# Mutating an antibody Fv against a DUF6504 protein

Target, a DUF6504 domain-containing protein from an Anaerolineae bacterium: MPTTIFQLITVELPVGAGHDALPAAFWWHGRRYEIAGYGRRWQDEDESWQHLLAQTRAGDTVELRRHGQTGEWQLARAWWQDAAV

Starting Fv: VH: DVQLQESGPSLVKPSQTLSLTCSVTGDSITSNPWSWIRKFPGNRLEYMGFVTGGGGTYYNPSLKSRISITRDTSKNQYYLDLNSVTTEDTATYYCANDFLEYWGQGTLVTVSA VL: DIVLTQSPATLSVTPGNSVSLSCRASQSILGFLHWYQQKSHESPRLLIKYASTLESGIPSRFSGSGSGTDFTLSINSVETEDFGMYFCQQESSGHQTFGGGTKLEIK

Here is the predicted structure of the unmutated complex.
């Protein structure tokens, strides 16, 4: 089962990337998570939240989401490789 | 726990619309994608698409001209409409939650003249 | 489209022996690969998520490995309840596909 989180995060965008670029890393609880790649993406009909799955370099899978109007990012859910993370 | 149950006709004539309902208990459909999958004779599985609680959709490109997935959050139900069916649409249809952890029992739909 | 090729198509095994089932992706899917079991007259059951994460309630004799294009589901000491169909599924890059399945049957 994933861990349900839905907390604000700070993202790092790739160098020279525009506002709509996908994150290269994110910070949560003082820890940096480097992103190795992306999976499935989806959005709500009203475009309030844009969702994506990402895998970290450490092998964790996370669901990130960006608010379409405010541009804020959240860590929504996580499938941690270690259940104790 | 989450339970899903498919309902609808078991026999549909070619050129008609196949319409199914998924009833969900134990979770609200308001926050996650909810999926339709089908299994053809010969054990081939096909992901058909999803609808989110907010009404966003994704459709398999092979079906996108014929498929519609909708929901009614007040009834905690979501629906599959597949238009212009042929005998090649004969399959067992499953509804499933986000991440395909919970599946309905499946309902066989036969398309026959 | 990402094609998942499962092999072998059929695998005959005596209970107590161990087996490995293969799923190969036509392009890299990182670790966005899942494994399902489907017994006769039942719905699919999720076994392994994201290549190697065992789902809650699945016996520890099941394990998954691989990343990129080559993935393996392993069953240590097959039990009679394990016979049935096994499918891999990917959710990389926007649309999801399933493998053709491997039938695990009693030898």
């Amino acid at each position: 089962m994933p861990t349900t989180i839905f907390q604000l995060i700070t993202v790092e965008l790739p160098v020279g990337a525009g506002h709509d670029a996908l994150p290269a890393a994110f910070w949560w609880h003082g820890r940096r998570y480097e992103i190795a790649g992306y999976g499935r993406r989806w959005q709500d009909e009203d475009e309030s939240w844009q969702h994506l799955l990402a895998q970290t370099r450490a092998g964790d899978t996370v669901e990130l989401r960006r608010h379409g109007q405010t541009g804020e990012w959240q860590l929504a859910r996580a499938w941690w490789q270690d259940a104790a993370v | 726990d989450v339970q899903l149950q498919e309902s609808g006709p078991s026999l549909v004539k070619p050129s008609q619309t196949l319409s199914l309902t998924c009833s969900v208990t134990g979770d609200s459909i308001t926050s996650n994608p909810w999926s339709w999958i089908r299994k053809f004779p010969g054990n081939r599985l096909e992901y058909m698409g999803f609808v989110t609680g907010g009404g966003g959709t994704y459709y398999n490109p092979s079906l996108k001209s014929r498929i519609s997935i909708t929901r009614d959050t007040s009834k905690n139900q979501y629906y599959l409409d597949l238009n212009s069916v042929t005998t090649e649409d004969t399959a067992t249809y499953y509804c499933a939650n986000d991440f395909l952890e919970y599946w309905g029992q499946g309902t066989l739909v036969t398309v026959s003249a | 489209d990402i094609v998942l090729t499962q092999s072998p198509a059929t695998l005959s095994v005596t209970p107590g022996n161990s087996v490995s089932l293969s799923c190969r992706a036509s392009q890299s899917i990182l670790g966005f690969l899942h494994w399902y079991q489907q017994k006769s007259h039942e719905s699919p059951r999720l076994l392994i998520k994201y290549a190697s994460t065992l789902e809650s309630g699945i016996p520890s004799r099941f394990s998954g490995s691989g990343s990129g294009t080559d993935f393996t589901l392993s069953i240590n000491s097959v039990e009679t309840e394990d016979f049935g169909m096994y499918f891999c599924q990917q959710e990389s890059s926007g649309h999801q596909t399933f493998g053709g399945g491997t039938k695990l049957e009693i030898k």

The site lay across target strands bearing Arg40, Trp42, Leu53, Arg77 and Trp79, and the loop around Asp44. Antibody residues are marked HC (heavy chain) or LC (light chain) and numbered sequentially along each chain; unmarked residues belong to the target. All structures and binding effects were computed, not measured. Each design was compared with its parent sequence, the best one up to that point.

## HC Gly56Arg

HC Gly56Arg was predicted to stabilize the complex and was carried forward. Glycine had only grazed the target, whereas arginine packed against Gln43 and Asp44, plausibly suiting this acidic loop. Nearby, HC Tyr58 gained packing on Trp42 and a hydrogen bond to the Gln43 backbone.

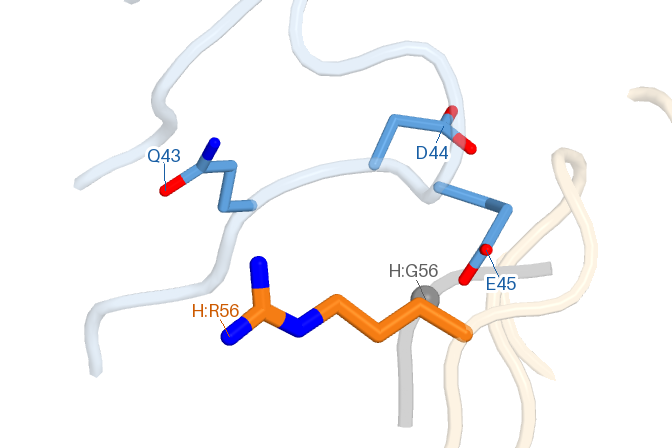
HC Gly56Arg beside Gln43, Asp44 and Glu45, with the old side chain gray, the new one orange and target residues blue. Throughout, dashed lines are the polar contacts of just the one model drawn; only those that persist from model to model count as bonds in the text.

## HC Gly54Asp

HC Gly54Asp gave a large predicted loss. The glycine backbone had hydrogen-bonded to Asp44, and the mutant had no reliable binding pose. A carboxylate here may be both crowded and repelled by the acidic loop.

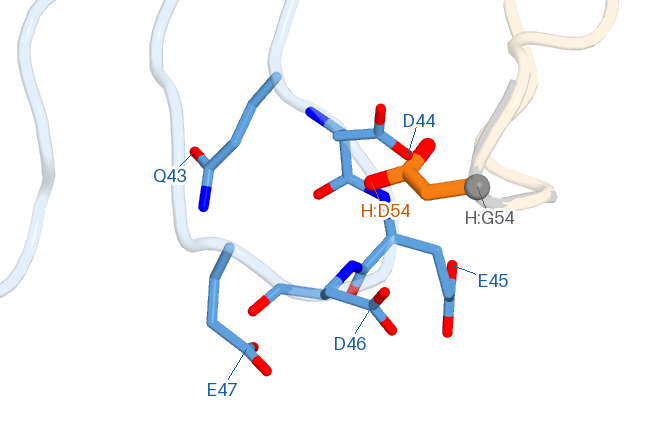
HC Gly54Asp overlaid on the parent pose, beside the target stretch from Gln43 to Glu47.

## HC Gly54Ser + HC Arg56Ser + LC Ser92Tyr

Predicted binding was reduced by HC Gly54Ser + HC Arg56Ser + LC Ser92Tyr. HC Ser54 traded the Asp44 hydrogen bond for packing on Glu45, HC Ser56 made no lasting contact, and LC Tyr92 lost the backbone pairing with Arg40. HC Thr52 and HC Tyr58 also let go, suggesting a looser hold on the loop.

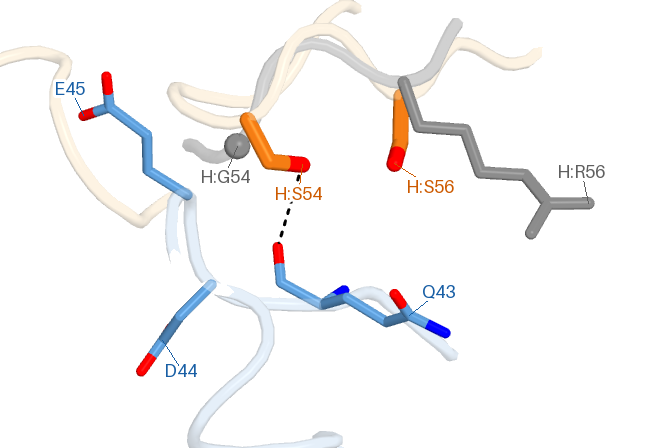
HC Gly54Ser and HC Arg56Ser near Gln43, Asp44 and Glu45, with the parent overlaid on the new pose.

## HC Thr52Met + HC Tyr58Gln + LC Tyr50Arg

HC Thr52Met + HC Tyr58Gln + LC Tyr50Arg was predicted to be strongly deleterious, leaving no convincing pose. It removed a hydroxyl suited to bonding with Asp44 and the aromatic rings that had packed on Trp42 and Trp79. Any of these could have been responsible.

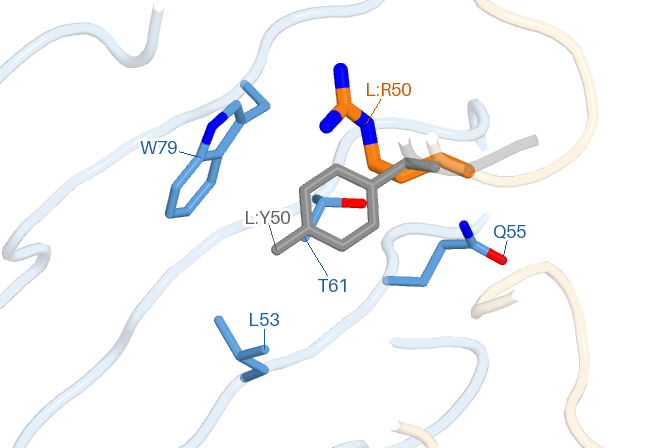
LC Tyr50Arg with Leu53, Gln55, Thr61 and Trp79.

## HC Tyr58Trp + LC Tyr50Leu

HC Tyr58Trp + LC Tyr50Leu was predicted to destabilize the complex. LC Leu50 still packed on Thr61 and Trp79, but HC Trp58 kept neither of tyrosine's contacts with Trp42 and Gln43. The pose shifted, bringing HC Thr30 against Glu45 and pulling HC Phe50 off Trp42. Aromatic character alone seemed insufficient to preserve the HC Tyr58 contacts.

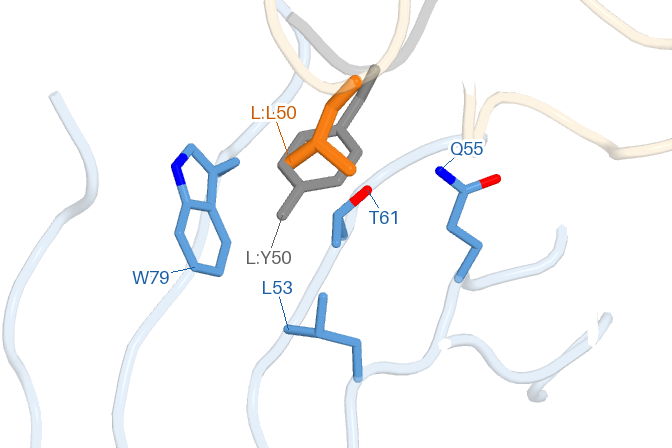
LC Tyr50Leu with Leu53, Gln55, Thr61 and Trp79.

## HC Arg56Lys + LC Glu55Asp + LC Glu91Asp

HC Arg56Lys + LC Glu55Asp + LC Glu91Asp produced a predicted loss despite preserving every charge. HC Lys56 packed on Glu45 in place of Asp44, and HC Thr52 lost its Asp44 hydrogen bond. The shorter LC Asp91 kept the Arg40 salt bridge but no longer reached Leu53. A new bond from LC Asp55 to the Met1 backbone apparently did not compensate.

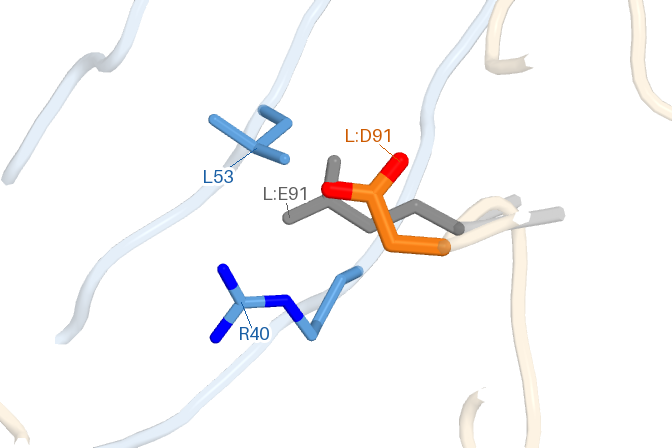
LC Glu91Asp with Arg40 and Leu53.

## HC Gly53Ser + LC Gly94Leu

Predicted binding improved with HC Gly53Ser + LC Gly94Leu, which became the parent sequence. HC Ser53 merely brushed Asp44, as glycine had, and LC Leu94 added light contact with Arg40, Arg41 and Trp42. Elsewhere, HC Asn32 and HC Glu101 formed hydrogen bonds to Arg77 and Trp79, respectively. The benefit may have been indirect, since the mutated residues' own contacts explained little.

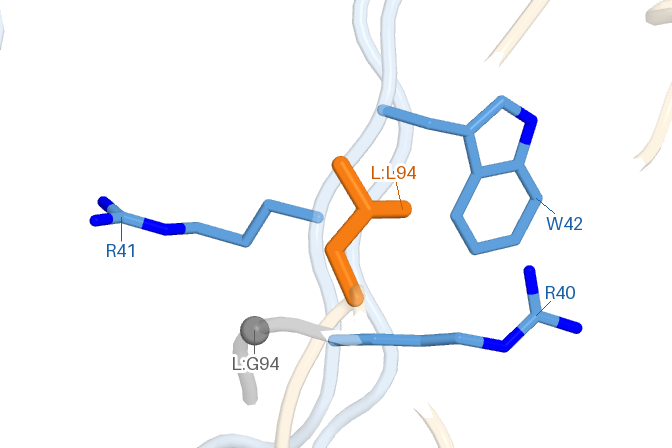
LC Gly94Leu near Arg40, Arg41 and Trp42, with the parent overlaid on the new pose.

## LC Gly31Leu

LC Gly31Leu was predicted to be roughly neutral and was not kept. Leucine retained the backbone hydrogen bond to Gln55 and added packing on Gln55 and Gly59. There seemed to be room for a side chain here, but little reward.

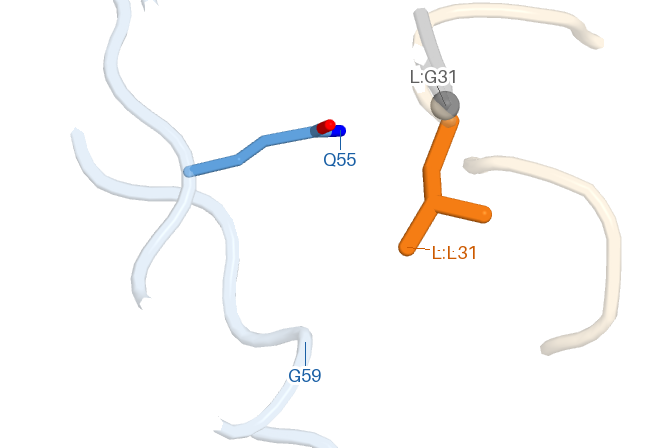
LC Gly31Leu with Gln55 and Gly59.

## HC Thr52Phe + HC Ser53Ala + HC Tyr58Thr

HC Thr52Phe + HC Ser53Ala + HC Tyr58Thr sharply reduced predicted binding, and no dependable pose emerged. HC Thr52 and HC Ser53 had sat lightly against the target near Asp44, where phenylalanine may be too bulky. HC Thr58 was probably too short to replace tyrosine's contacts with Trp42 and Gln43.

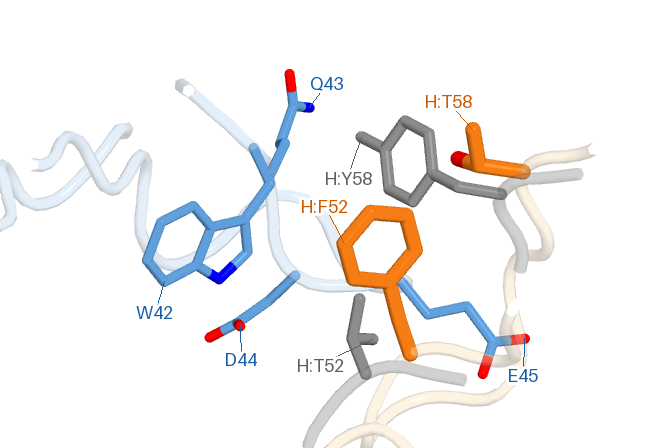
HC Thr52Phe and HC Tyr58Thr with Trp42, Gln43, Asp44 and Glu45.

## HC Ser31Glu + LC Glu91Asp + LC Ser92Arg

HC Ser31Glu + LC Glu91Asp + LC Ser92Arg delivered a predicted gain and became the parent sequence. HC Glu31 turned a faint contact with Arg77 into a hydrogen bond through its own backbone. LC Arg92 kept the backbone pairing with Arg40 and added a bond to the Tyr38 backbone. LC Asp91 again held Arg40 while giving up Leu53. It had also appeared in a design with reduced predicted binding, so its own contribution remained unclear.

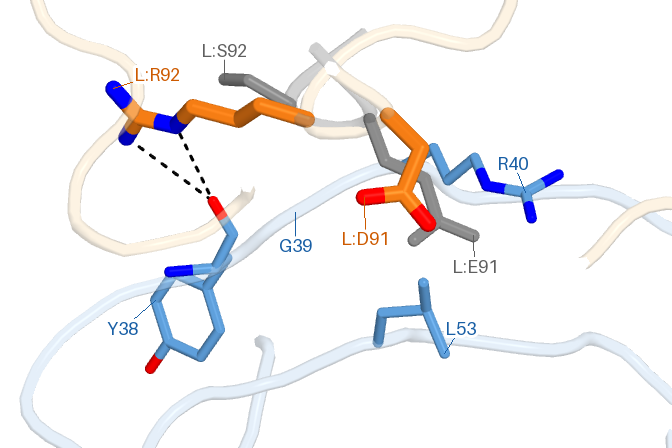
LC Glu91Asp and LC Ser92Arg with Tyr38, Gly39, Arg40 and Leu53.

## HC Arg56Leu + HC Tyr58Gln + LC Arg92Glu

A large predicted loss followed HC Arg56Leu + HC Tyr58Gln + LC Arg92Glu, with no credible pose. Leucine could not make the salt bridge that HC Arg56 by then formed with Asp46, and glutamine offered no ring for Trp42. LC Glu92 lacked arginine's side-chain donors for the Tyr38 backbone. These effects could not be separated.

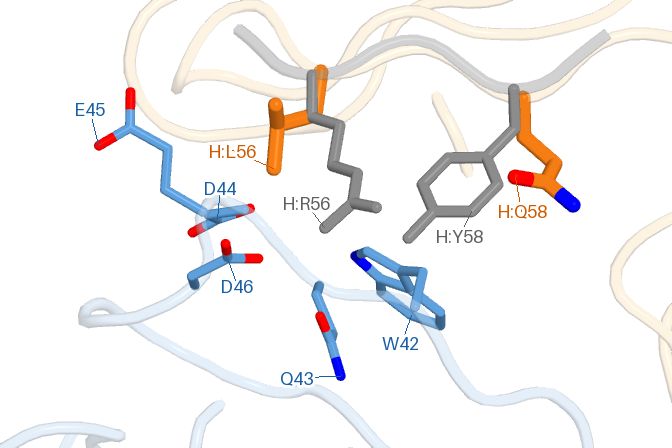
HC Arg56Leu and HC Tyr58Gln overlaid on the parent pose, beside the target stretch from Trp42 to Asp46.

## HC Asn32Tyr

HC Asn32Tyr was predicted to be deleterious. Tyrosine packed on Arg77, which asparagine had only skimmed, and HC Asp98 gained a salt bridge to it. However, HC Glu31 lost its Arg77 bond, and HC Thr52 lost both Trp42 and Asp44. The ring may have disturbed more than it added.

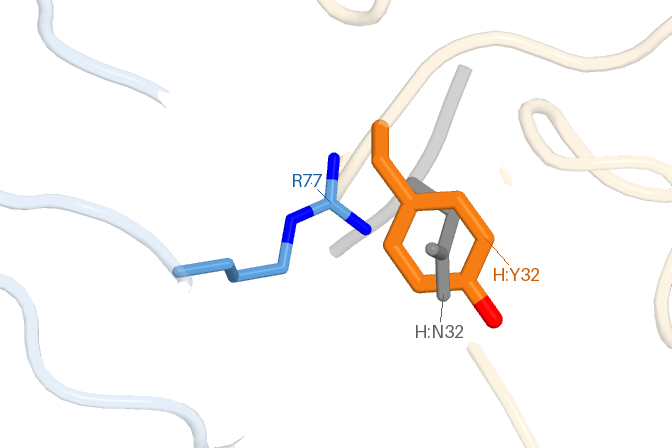
HC Asn32Tyr beside Arg77.

## LC Leu94Asp

With LC Leu94Asp, predicted binding fell. Leucine had packed on Arg40 and Arg41, whereas aspartate hydrogen-bonded to the Arg41 backbone and formed no salt bridge. Contacts with Arg77 and Trp79 were also lost elsewhere. Packing against these arginines seemed more useful than an opposite charge.

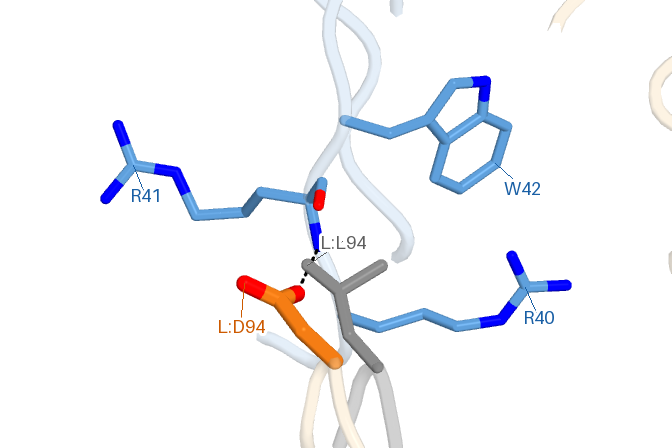
LC Leu94Asp with Arg40, Arg41 and Trp42.

## HC Thr52Lys + HC Ser53Tyr + LC Asp91Asn

HC Thr52Lys + HC Ser53Tyr + LC Asp91Asn was predicted to destabilize the complex severely, and its pose was uncertain. HC Thr52 had packed on Trp42 and bonded to Asp44, with HC Ser53 alongside, so larger residues may have crowded that spot. Neutral LC Asn91 also could not form the Arg40 salt bridge.

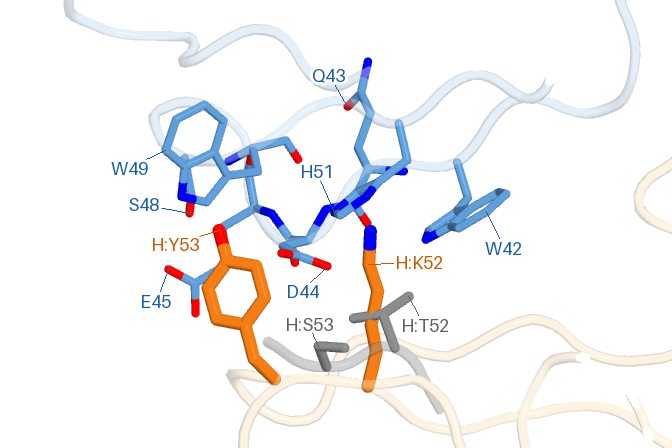
HC Thr52Lys and HC Ser53Tyr overlaid on the parent pose, near Trp42 to Glu45, Ser48, Trp49 and His51.

## HC Tyr58Arg + LC Phe32Trp

Predicted binding dropped steeply with HC Tyr58Arg + LC Phe32Trp, and the Fv could not be placed reliably. LC Phe32 had nestled against Tyr38, Gly39, Leu53, Ala54 and Gln55, where tryptophan might not fit. The simultaneous removal of the HC Tyr58 ring from Trp42 left the cause ambiguous.

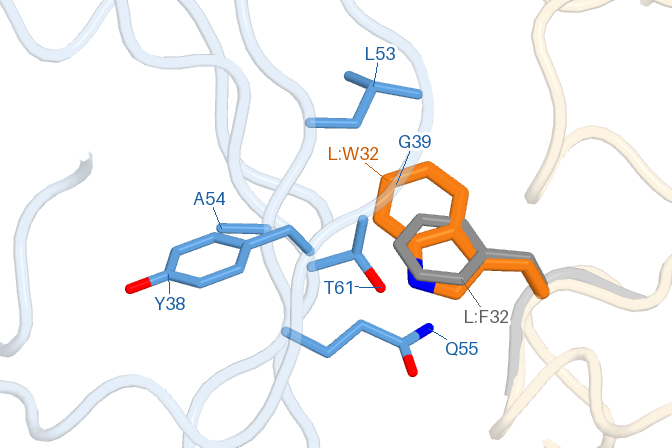
LC Phe32Trp overlaid on the parent pose, among Tyr38, Gly39, Leu53, Ala54, Gln55 and Thr61.

## HC Arg56Phe + LC Thr53Glu

HC Arg56Phe + LC Thr53Glu caused a large predicted loss, with no trustworthy pose. LC Thr53 had only just reached Trp80 and Gln81, while HC Arg56 had packed on Gln43 and Asp44 and paired with Asp46. Losing that positive charge was a plausible cause, though not an isolated one.

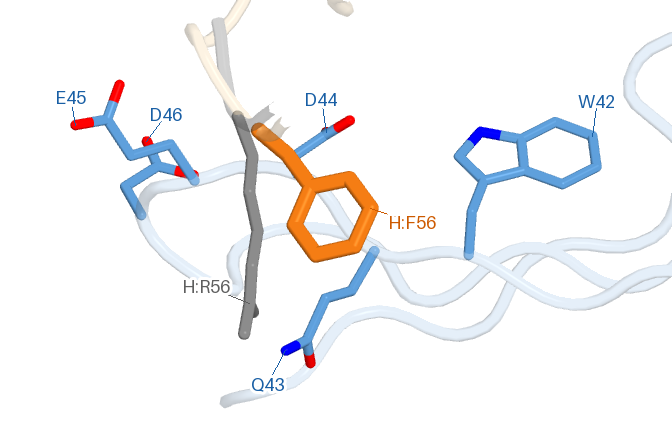
HC Arg56Phe beside the target stretch from Trp42 to Asp46.

## LC Phe32Leu

LC Phe32Leu was predicted to be highly deleterious, yielding no well-defined pose. Leucine is hydrophobic too, but it probably could not cover the patch around Gly39 and Leu53 as the flat phenyl ring had. Together with the tryptophan design, this suggested a narrow shape preference.

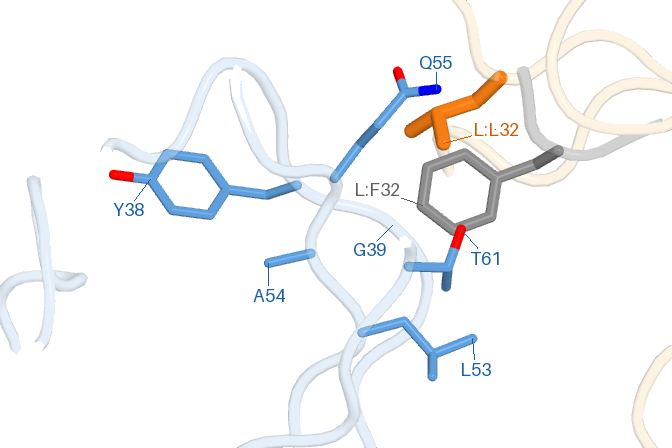
LC Phe32Leu among Tyr38, Gly39, Leu53, Ala54, Gln55 and Thr61.

## What the predictions favor

The best design carried HC Ser31Glu + HC Gly53Ser + HC Gly56Arg + LC Glu91Asp + LC Ser92Arg + LC Gly94Leu. Its predicted binding was far better than that of the starting Fv, and its interface was modelled with confidence.

Final Fv: VH: DVQLQESGPSLVKPSQTLSLTCSVTGDSITENPWSWIRKFPGNRLEYMGFVTSGGRTYYNPSLKSRISITRDTSKNQYYLDLNSVTTEDTATYYCANDFLEYWGQGTLVTVSA VL: DIVLTQSPATLSVTPGNSVSLSCRASQSILGFLHWYQQKSHESPRLLIKYASTLESGIPSRFSGSGSGTDFTLSINSVETEDFGMYFCQQDRSLHQTFGGGTKLEIK

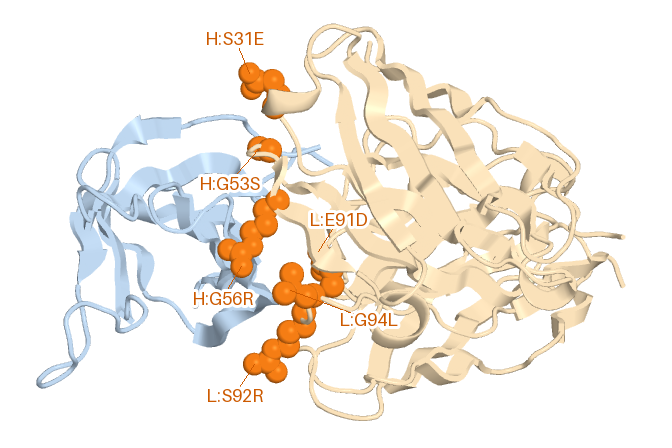
The final complex, with the target pale blue, the Fv pale orange and side chains that differ from the start as orange spheres.

The predictions favor aromatic packing on the target's strands: LC Phe32 over Gly39 and Leu53, HC Phe50 and HC Tyr58 on Trp42, and HC Phe99 and LC Tyr50 on Trp79. HC Phe50 and HC Phe99 were never varied, and the tyrosines changed only in combinations. At Arg40, the models favor salt bridges from LC Asp91 and HC Asp98, hydrogen bonds from LC Arg92 to the strand backbone, and nonpolar packing from LC Leu94.

Along the acidic loop, they favor HC Arg56 reaching Asp46, with compact HC Thr52 and HC Gly54 bonding to Asp44. They argue against an acid at HC position 54 or LC position 94, tyrosine at HC position 32, and resizing LC Phe32. Less directly, they discourage bulk at HC position 52 and any of the tested replacements for HC Arg56 or HC Tyr58.